# Mutating a minibinder against a helix-turn-helix transcriptional regulator

The starting design is an 80-residue helical minibinder that rests its first, second and fourth helices against a helix-turn-helix transcriptional regulator from Eubacteriales. All structures and binding outcomes here are predictions, with no experiment behind them.

Target sequence: MAKQTKVDILIKARDLFNEYGYNNVSMRNVADALGMSVGNLTYYFKKKEDLIEEVVAYKHKNYKKIDIPESLQDLNELFLNSLSIQNENAYYFKHYDQLSQISPKIYKFQLDFIKELKEFLKESFLNLQNSNLIQECTIPNQIENIIECILTILIYKPVGTKELDEHDSIKNTLNCLWSIIFMFLTDKGKSIYLNSISNQFQ

Starting binder: MKEYLEAKQAASPEVKKKFKEATRLIDEMVEAQNDPEKNRELAEKLMAVLQEIKDLGGGKVADYFFKMNAPKLYKEKMSQ

Here is the predicted structure of the unmutated complex.
């Protein structure tokens, strides 16, 4: 019974944090948006830090695991899915470093996710190498370092900046990711990207 | 696009396997771009796989996939 009311609070708080920014949303703003008293809200969440921690936990609870990419199309769909999650959870990426300082639980979520995503992408890139889509490494740790660049872009490149709408922001980030990856594609991989993938998200 | 990605992720293992084969066929068509007879053969196989996805209830997802991944062939088939 209380779980549905709790979920409704989390969804509303997330939407307010996304629209106005974490720092500009008070517990009173959340309570008012839900048509409840601040006292009722603080029964569920004693302070704003408790609320944001549970909003983040709710995001992770609803994360759907996807299959490891085996083609460039699969990889492009992974990026599009990741960018969609960023837009639904813009507060999380906008305040990424601040949130880790607020909550040890959020920091652990961040570390665990990065570790899992690194291993996931490494396996994907090995699949793509085995399919002759990505070149063999020419320097030590090249795949790992490319993945570090990809993760840096996915986490820290602003999504939904005031100069770009959601569509243009996604397109811009996707172009950045593929610009890095393109240099490491084989001739086969470059042909597939240019003929099948590059124009899919216009 | 969000609805497409969500539907594809939620698809049965059988449907996911067919999308994987469709992707492989499209990649092979790119490799065979200078061999019209082989390209035609691959396109026929692709159309069959897409029909199998439609028969399993994935018609809109299959159409979106087709348009996005093989736009020239999609346009050709739609203009018949």
């Amino acid at each position: 019974m209380a779980k549905q009311t709790k979920v409704d609070i989390l969804i509303k708080a997330r939407d307010l944090f996304n629209e106005y920014g974490y720092n500009n949303v008070s517990m009173r703003n959340v309570a008012d948006a839900l048509g409840m008293s601040v006292g009722n809200l603080t029964y569920y969440f004693k302070k704003k830090e408790d609320l944001i921690e549970e909003v983040v936990a709710y995001k992770h609870k609803n994360y759907k695991k996807i299959d490891i990419p085996e083609s460039l199309q699969d990889l492009n769909e992974l990026f599009l899915n990741s960018l969609s999650i960023q837009n639904e959870n813009a507060y999380y990426f906008k305040h990424y470093d601040q949130l880790s300082q607020i909550s040890p639980k959020i920091y652990k979520f961040q570390l665990d996710f990065i570790k899992e995503l690194k291993e996931f992408l490494k396996e994907s890139f090995l699949n793509l190498q085995n399919s002759n889509l990505i070149q063999e490494c020419t320097i030590p740790n090249q795949i790992e370092n490319i993945i570090e660049c990809i993760l840096t872009i996915l986490i820290y490149k602003p999504v939904g900046t005031k100069e770009l709408d959601e569509h243009d922001s996604i397109k811009n980030t996707l172009n950045c990711l593929w610009s890095i990856i393109f240099m490491f594609l084989t001739d086969k991989g470059k042909s597939i990207y240019l003929n099948s993938i590059s124009n899919q998200f216009q | 696009m969000k609805e497409y990605l969500e539907a594809k992720q939620a698809a049965s293992p059988e449907v996911k396997k067919k999308f994987k084969e469709a992707t492989r066929l499209i990649d092979e068509m790119v490799e065979a771009q200078n061999d019209p007879e082989k390209n035609r053969e691959l396109a026929e196989k692709l159309m069959a796989v897409l029909q199998e996805i439609k028969d399993l209830g994935g018609g809109k997802v299959a159409d979106y996939f087709f348009k996005m991944n093989a736009p020239k062939l999609y346009k050709e088939k739609m203009s018949q």

On binder helix 1, L5 lies against target E77, L80 and N81, while Y4 hydrogen-bonds to E77. Binder lysines K2, K8, K16 and K20 form salt bridges with target E88, E77, D67 and E70, respectively. Helix 2 sets D27 and V30 against target I192, and helix 4 brings M68 and N69 to target Q200.

Each design is made from, and compared with, the best so far, called the parent.

## 1. K2S+E3K+K77Y

Binder K2 pairs with target E88, while E3 and K77 make no steady contact. What happens when all three change?

The design is expected to be a much weaker binder, with no reliable placement on the target. Losing the salt bridge may contribute, though the mutations cannot be separated.

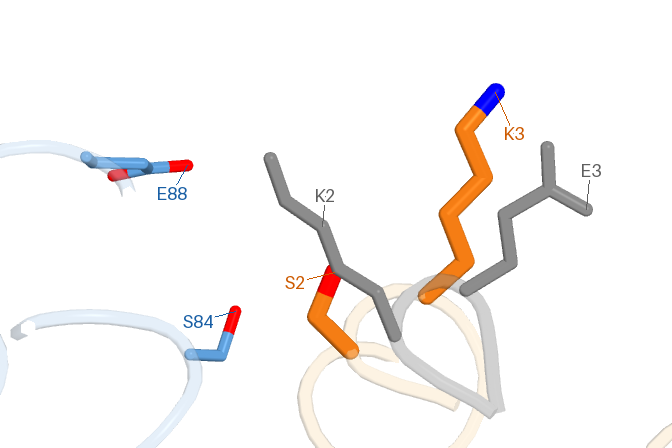
K2S and E3K near target S84 and E88, with old side chains gray, new ones orange and target residues blue. Dashes in these pictures mark polar contacts in a single prediction; the discussion ignores those that don't recur across predictions.

## 2. K2R+D27N

Binder K2 pairs with target E88, and D27 lies against target I192. How do two conservative mutations fare?

A much stronger binder is expected, and it becomes the parent. R2 rests on target S84 instead of bridging to E88. N27 keeps I192 and adds a hydrogen bond to target Q73, while binder N69 gains a backbone hydrogen bond to target S196. Removing a charge beside hydrophobic I192 plausibly helps, but neither mutation is tested alone.

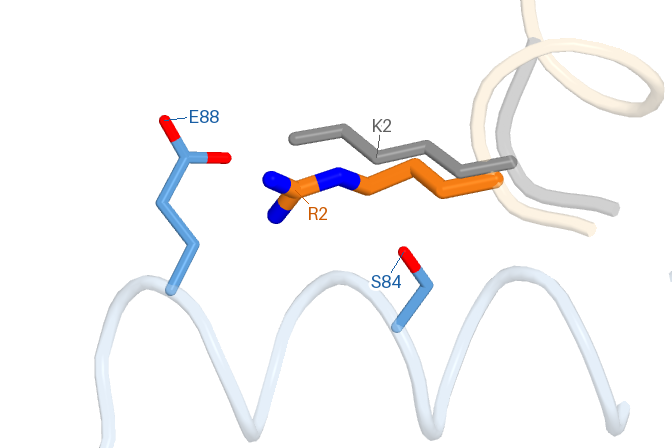
K2R beside target S84 and E88.

## 3. R2N+V30D+M68E

Binder R2 touches target S84, V30 sits among S191, I192 and N195, and M68 meets Q200. What do an amide and two acids do here?

They are expected to make a far weaker binder, and no clear binding mode emerges. Burying carboxylates where nonpolar side chains sat is probably costly.

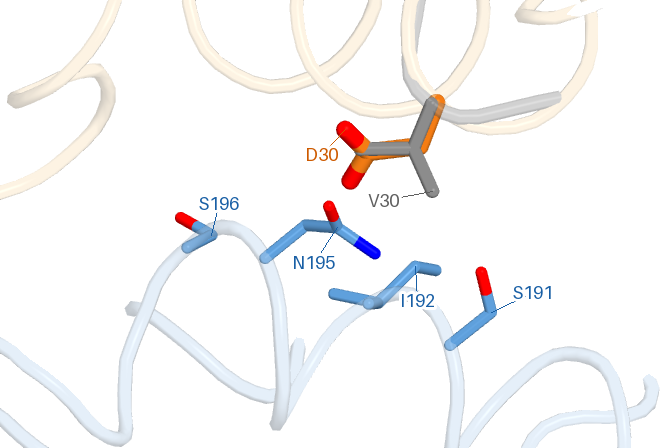
V30D, overlaid on the parent's pose, with target S191, I192 and N195.

## 4. R2S+A7S+Q9M

Binder R2 touches target S84, and A7 has no steady partner. Q9 rests on target I66 and hydrogen-bonds to the backbone of K65. What follows from changing them?

This is expected to be a much weaker binder, without a settled position. Methionine cannot make glutamine's side-chain hydrogen bond, which is one possible cause.

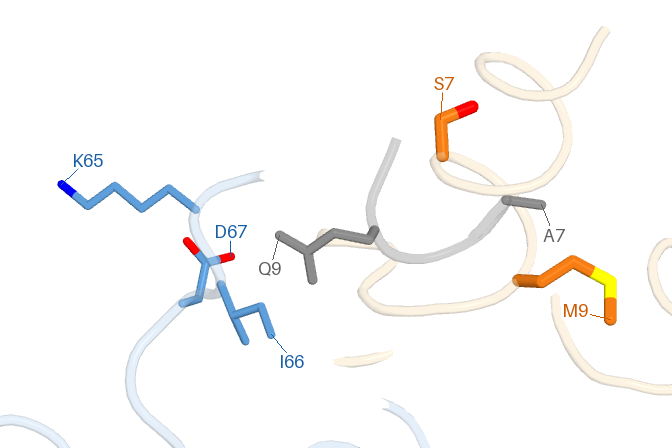
Q9M and A7S, overlaid on the parent's pose, with target K65, I66 and D67.

## 5. K8L+K20R

Binder K8 pairs with target E77, and K20 with E70. How do leucine and arginine compare?

The expectation is a far weaker binder that cannot be confidently placed. Arginine keeps its position's charge, so suspicion falls more on K8L, which leaves a hydrocarbon facing an acid.

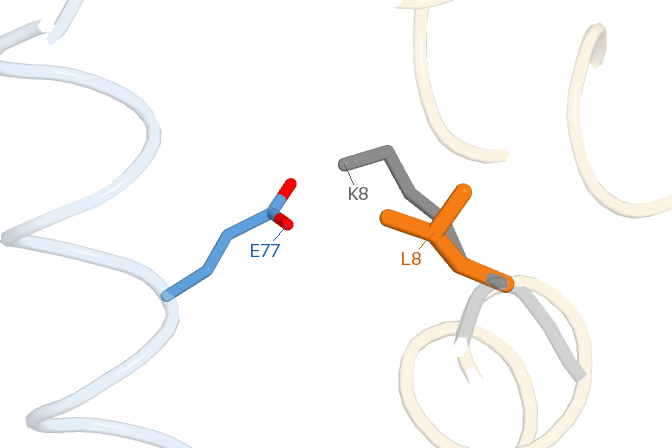
K8L, overlaid on the parent's pose, with target E77.

## 6. R2S+Y4F+A7S

Binder R2 touches target S84, Y4 packs against and hydrogen-bonds to E77, and A7 has no steady contact. What does this combination do?

It is expected to give a much weaker binder of uncertain orientation. Phenylalanine lacks the hydroxyl that bonds to E77, but R2S+A7S, shared with design 4, could also be responsible.

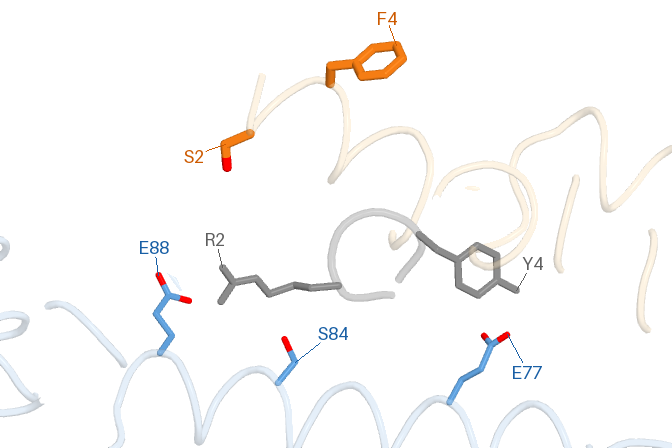
R2S and Y4F, overlaid on the parent's pose, with target E77, S84 and E88.

## 7. N27M+V30S

Binder N27 hydrogen-bonds to target Q73, and both N27 and V30 touch I192. What if the polar position turns nonpolar and the nonpolar one polar?

A far weaker binder is expected, with no dependable pose. Methionine gives up the amide that bonds to Q73, and serine probably covers I192 less well than valine.

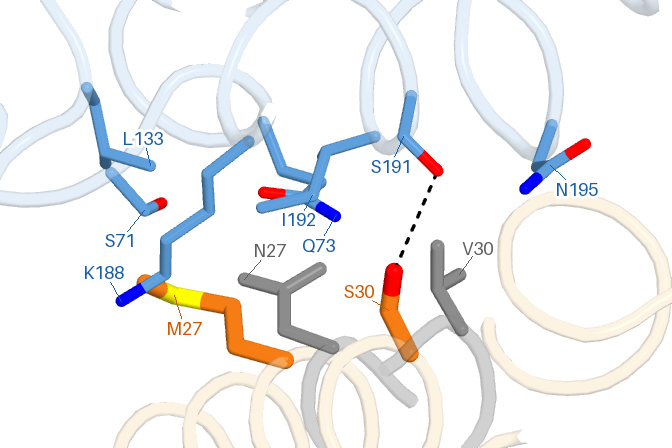
V30S and N27M near target Q73, S191, I192 and N195.

## 8. N27F+M68R

Binder N27 contacts target Q73 and I192, while M68 lies against Q200 and shares a backbone hydrogen bond with it. How do larger side chains fare?

The result is expected to be a much weaker binder, and its placement is unresolved. Phenylalanine cannot replace the bond to Q73, and arginine's charge may suit the Q200 site poorly.

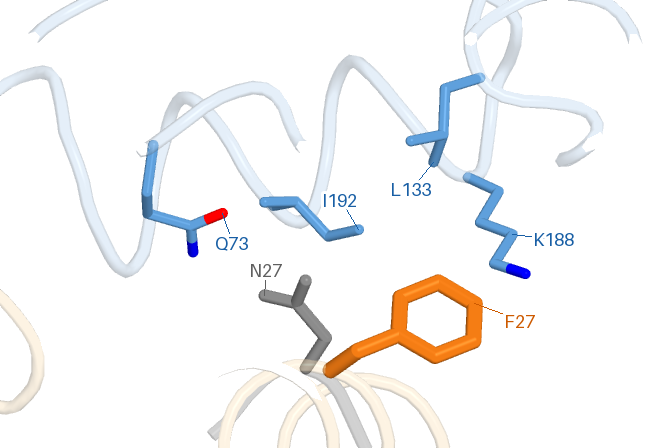
N27F, overlaid on the parent's pose, with target Q73, K188 and I192.

## 9. T23I+V30K

Binder T23 touches target Q73, and V30 sits among S191, I192 and N195. What do isoleucine and lysine bring?

They are expected to yield a far weaker binder with no convincing fit. Together with designs 3 and 7, this suggests that position 30 dislikes polar or charged side chains, although each design carries other mutations.

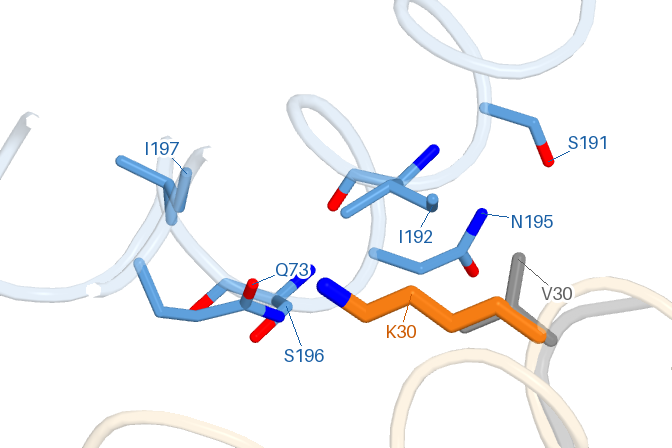
V30K, overlaid on the parent's pose, with target S191, I192 and N195.

## 10. Y4F+K16R

Binder Y4 hydrogen-bonds to target E77, and K16 pairs with D67. What happens with a close relative of each?

This design is expected to be a weaker binder. R16 keeps the salt bridge, but F4 only grazes E77, and binder Q9 loses its bond to the backbone of target K65. The missing hydroxyl is the likelier cause.

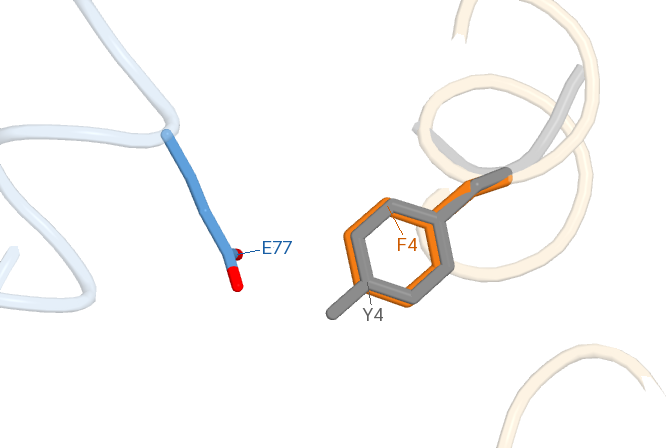
Y4F beside target E77.

## 11. R2K+L56M+G58H

Binder R2 rests on target S84, while L56 in helix 3 and G58 in a loop make no steady contact. What comes of restoring lysine and changing the other two?

The design is expected to be a stronger binder and becomes the parent. K2 packs against target E88 and restores that salt bridge, a plausible source of the gain. M56 and H58 have no steady partners, so contacts cannot explain any part they play. In hindsight, D27N looks the likelier contributor in design 2.

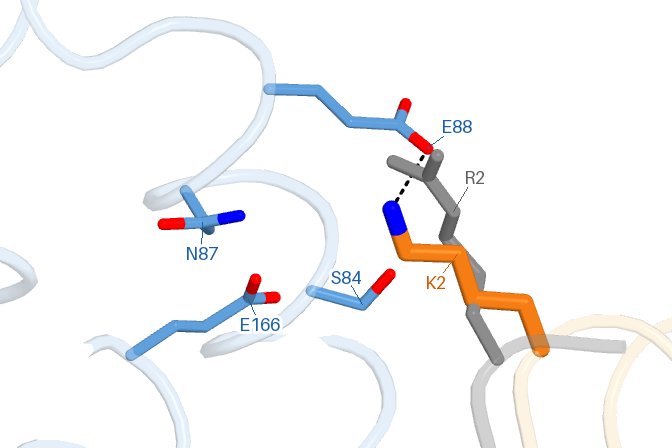
R2K near target S84, N87 and E88.

## 12. Y4E+N69Q

Binder Y4 bonds to target E77, while N69 touches Q73 and has a backbone hydrogen bond to S196. How do an acid and a longer amide fare?

A much weaker binder is expected, lacking a trustworthy pose. E4 probably repels E77, and glutamine's extra length may also fit badly.

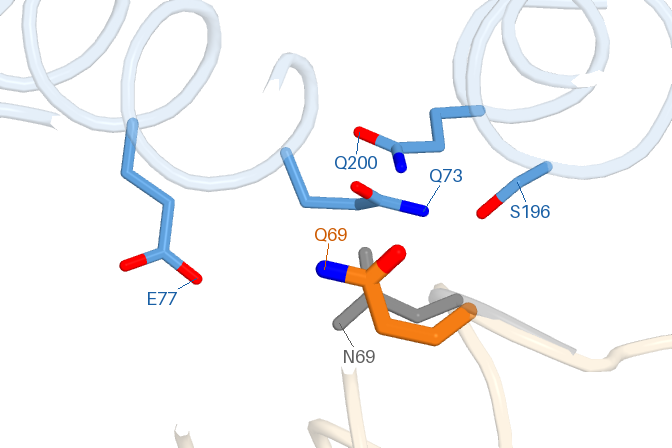
N69Q, overlaid on the parent's pose, with target Q73, E77, S196 and Q200.

## 13. K16R+P71Y

Binder K16 pairs with target D67, and P71 in helix 5 just brushes N195. What happens when both grow?

This is expected to be a far weaker binder. The pose shifts, and neither new residue holds a steady contact. Binder L5, K8 and T23 lose their packing against target L80, E77 and Q73, respectively. Since R16 keeps its bridge in design 10, replacing the proline is the likelier disturbance.

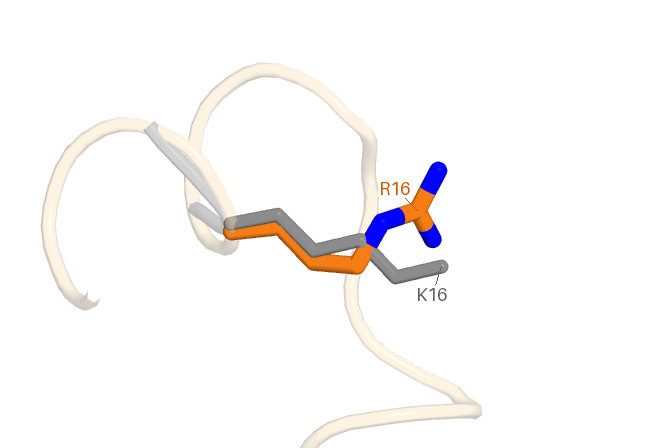
K16R, with the parent overlaid on the new pose and no target residue near enough to draw.

## 14. T23S+I26S

On binder helix 2, T23 rests on target Q73, and I26 lightly touches Q73 and S196. What does trimming both to serine do?

It is expected to produce a much weaker binder with no well-defined placement. The lost carbons may support the packing around Q73 or the binder's own fold.

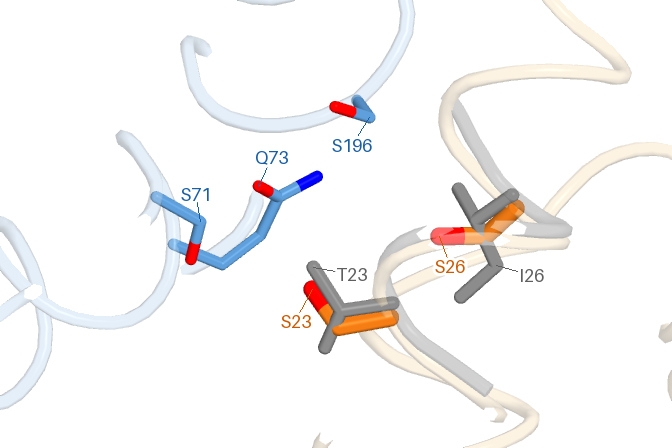
T23S and I26S near target S71, Q73 and S196.

## 15. K20N+N69K

Binder K20 pairs with target E70, and N69 contacts Q73 and S196. What if they trade side chains?

The swap is expected to make a far weaker binder. N20 loses the bridge and only skims target D74. K69 keeps its position's contacts and adds a salt bridge to target E77, while binder K8 gains one to D74 and P71 meets target N199. The new contacts apparently do not offset losing E70 or accommodating lysine at position 69.

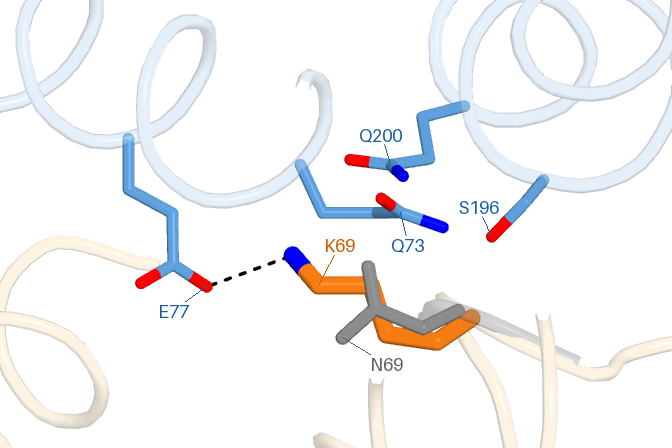
N69K near target Q73, E77, S196 and Q200.

## 16. K2H+Q33D+N69L

Binder K2 pairs with target E88, loop residue Q33 grazes S191 and N195, and N69 contacts Q73 and S196. How does this trio of mutations fare?

A much weaker binder is expected. H2 hydrogen-bonds to target S84 in place of the E88 bridge, D33 has no steady contact, and L69 keeps Q73 and S196. Binder N27 and M68 lose their hydrogen bonds to target Q73 and Q200. Together, these polar losses probably explain the drop.

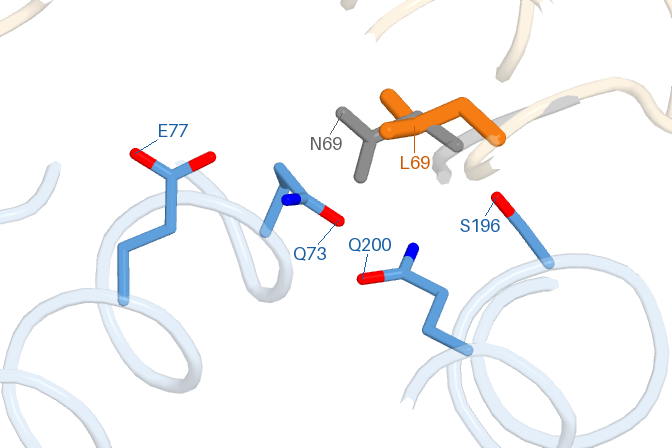
N69L near target Q73, E77, S196 and Q200.

## What the target wants from a binder

The best is design 11, which differs from the start by D27N+L56M+G58H. It has a confidently predicted interface and is expected to be a much stronger binder than the starting design.

Final binder: MKEYLEAKQAASPEVKKKFKEATRLINEMVEAQNDPEKNRELAEKLMAVLQEIKDMGHGKVADYFFKMNAPKLYKEKMSQ

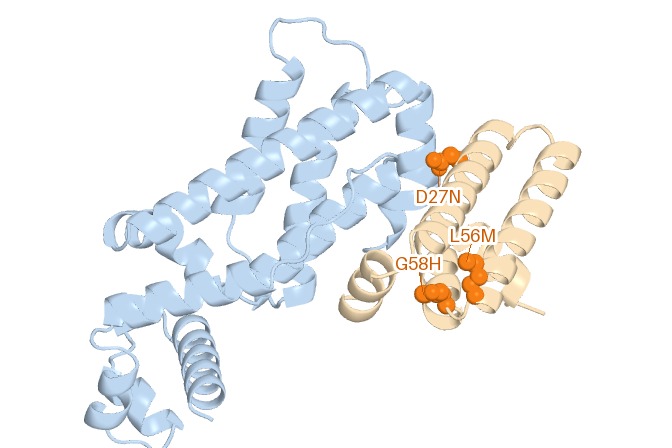
The final complex, with the target pale blue, the binder pale orange and side chains that differ from the start as orange spheres.

Every design combines mutations, so preferences at single positions remain inferences. The predictions favor lysines at binder positions 2, 8, 16 and 20, facing target E88, E77, D67 and E70. On helix 1, they also favor a tyrosine hydroxyl at position 4 for E77, with the unchanged L5 packing alongside.

Around target Q73 and I192, they favor threonine at binder position 23, a neutral amide at 27 and compact, nonpolar valine at 30. Binder M68 and N69 complete the interface at target Q200, Q73 and S196.

The predictions argue against polar or charged residues at 30, bulky nonpolar ones at 27, an acid facing target E77, and replacing binder N69 or P71. They also discourage giving up an existing salt bridge, even when new ones appear elsewhere.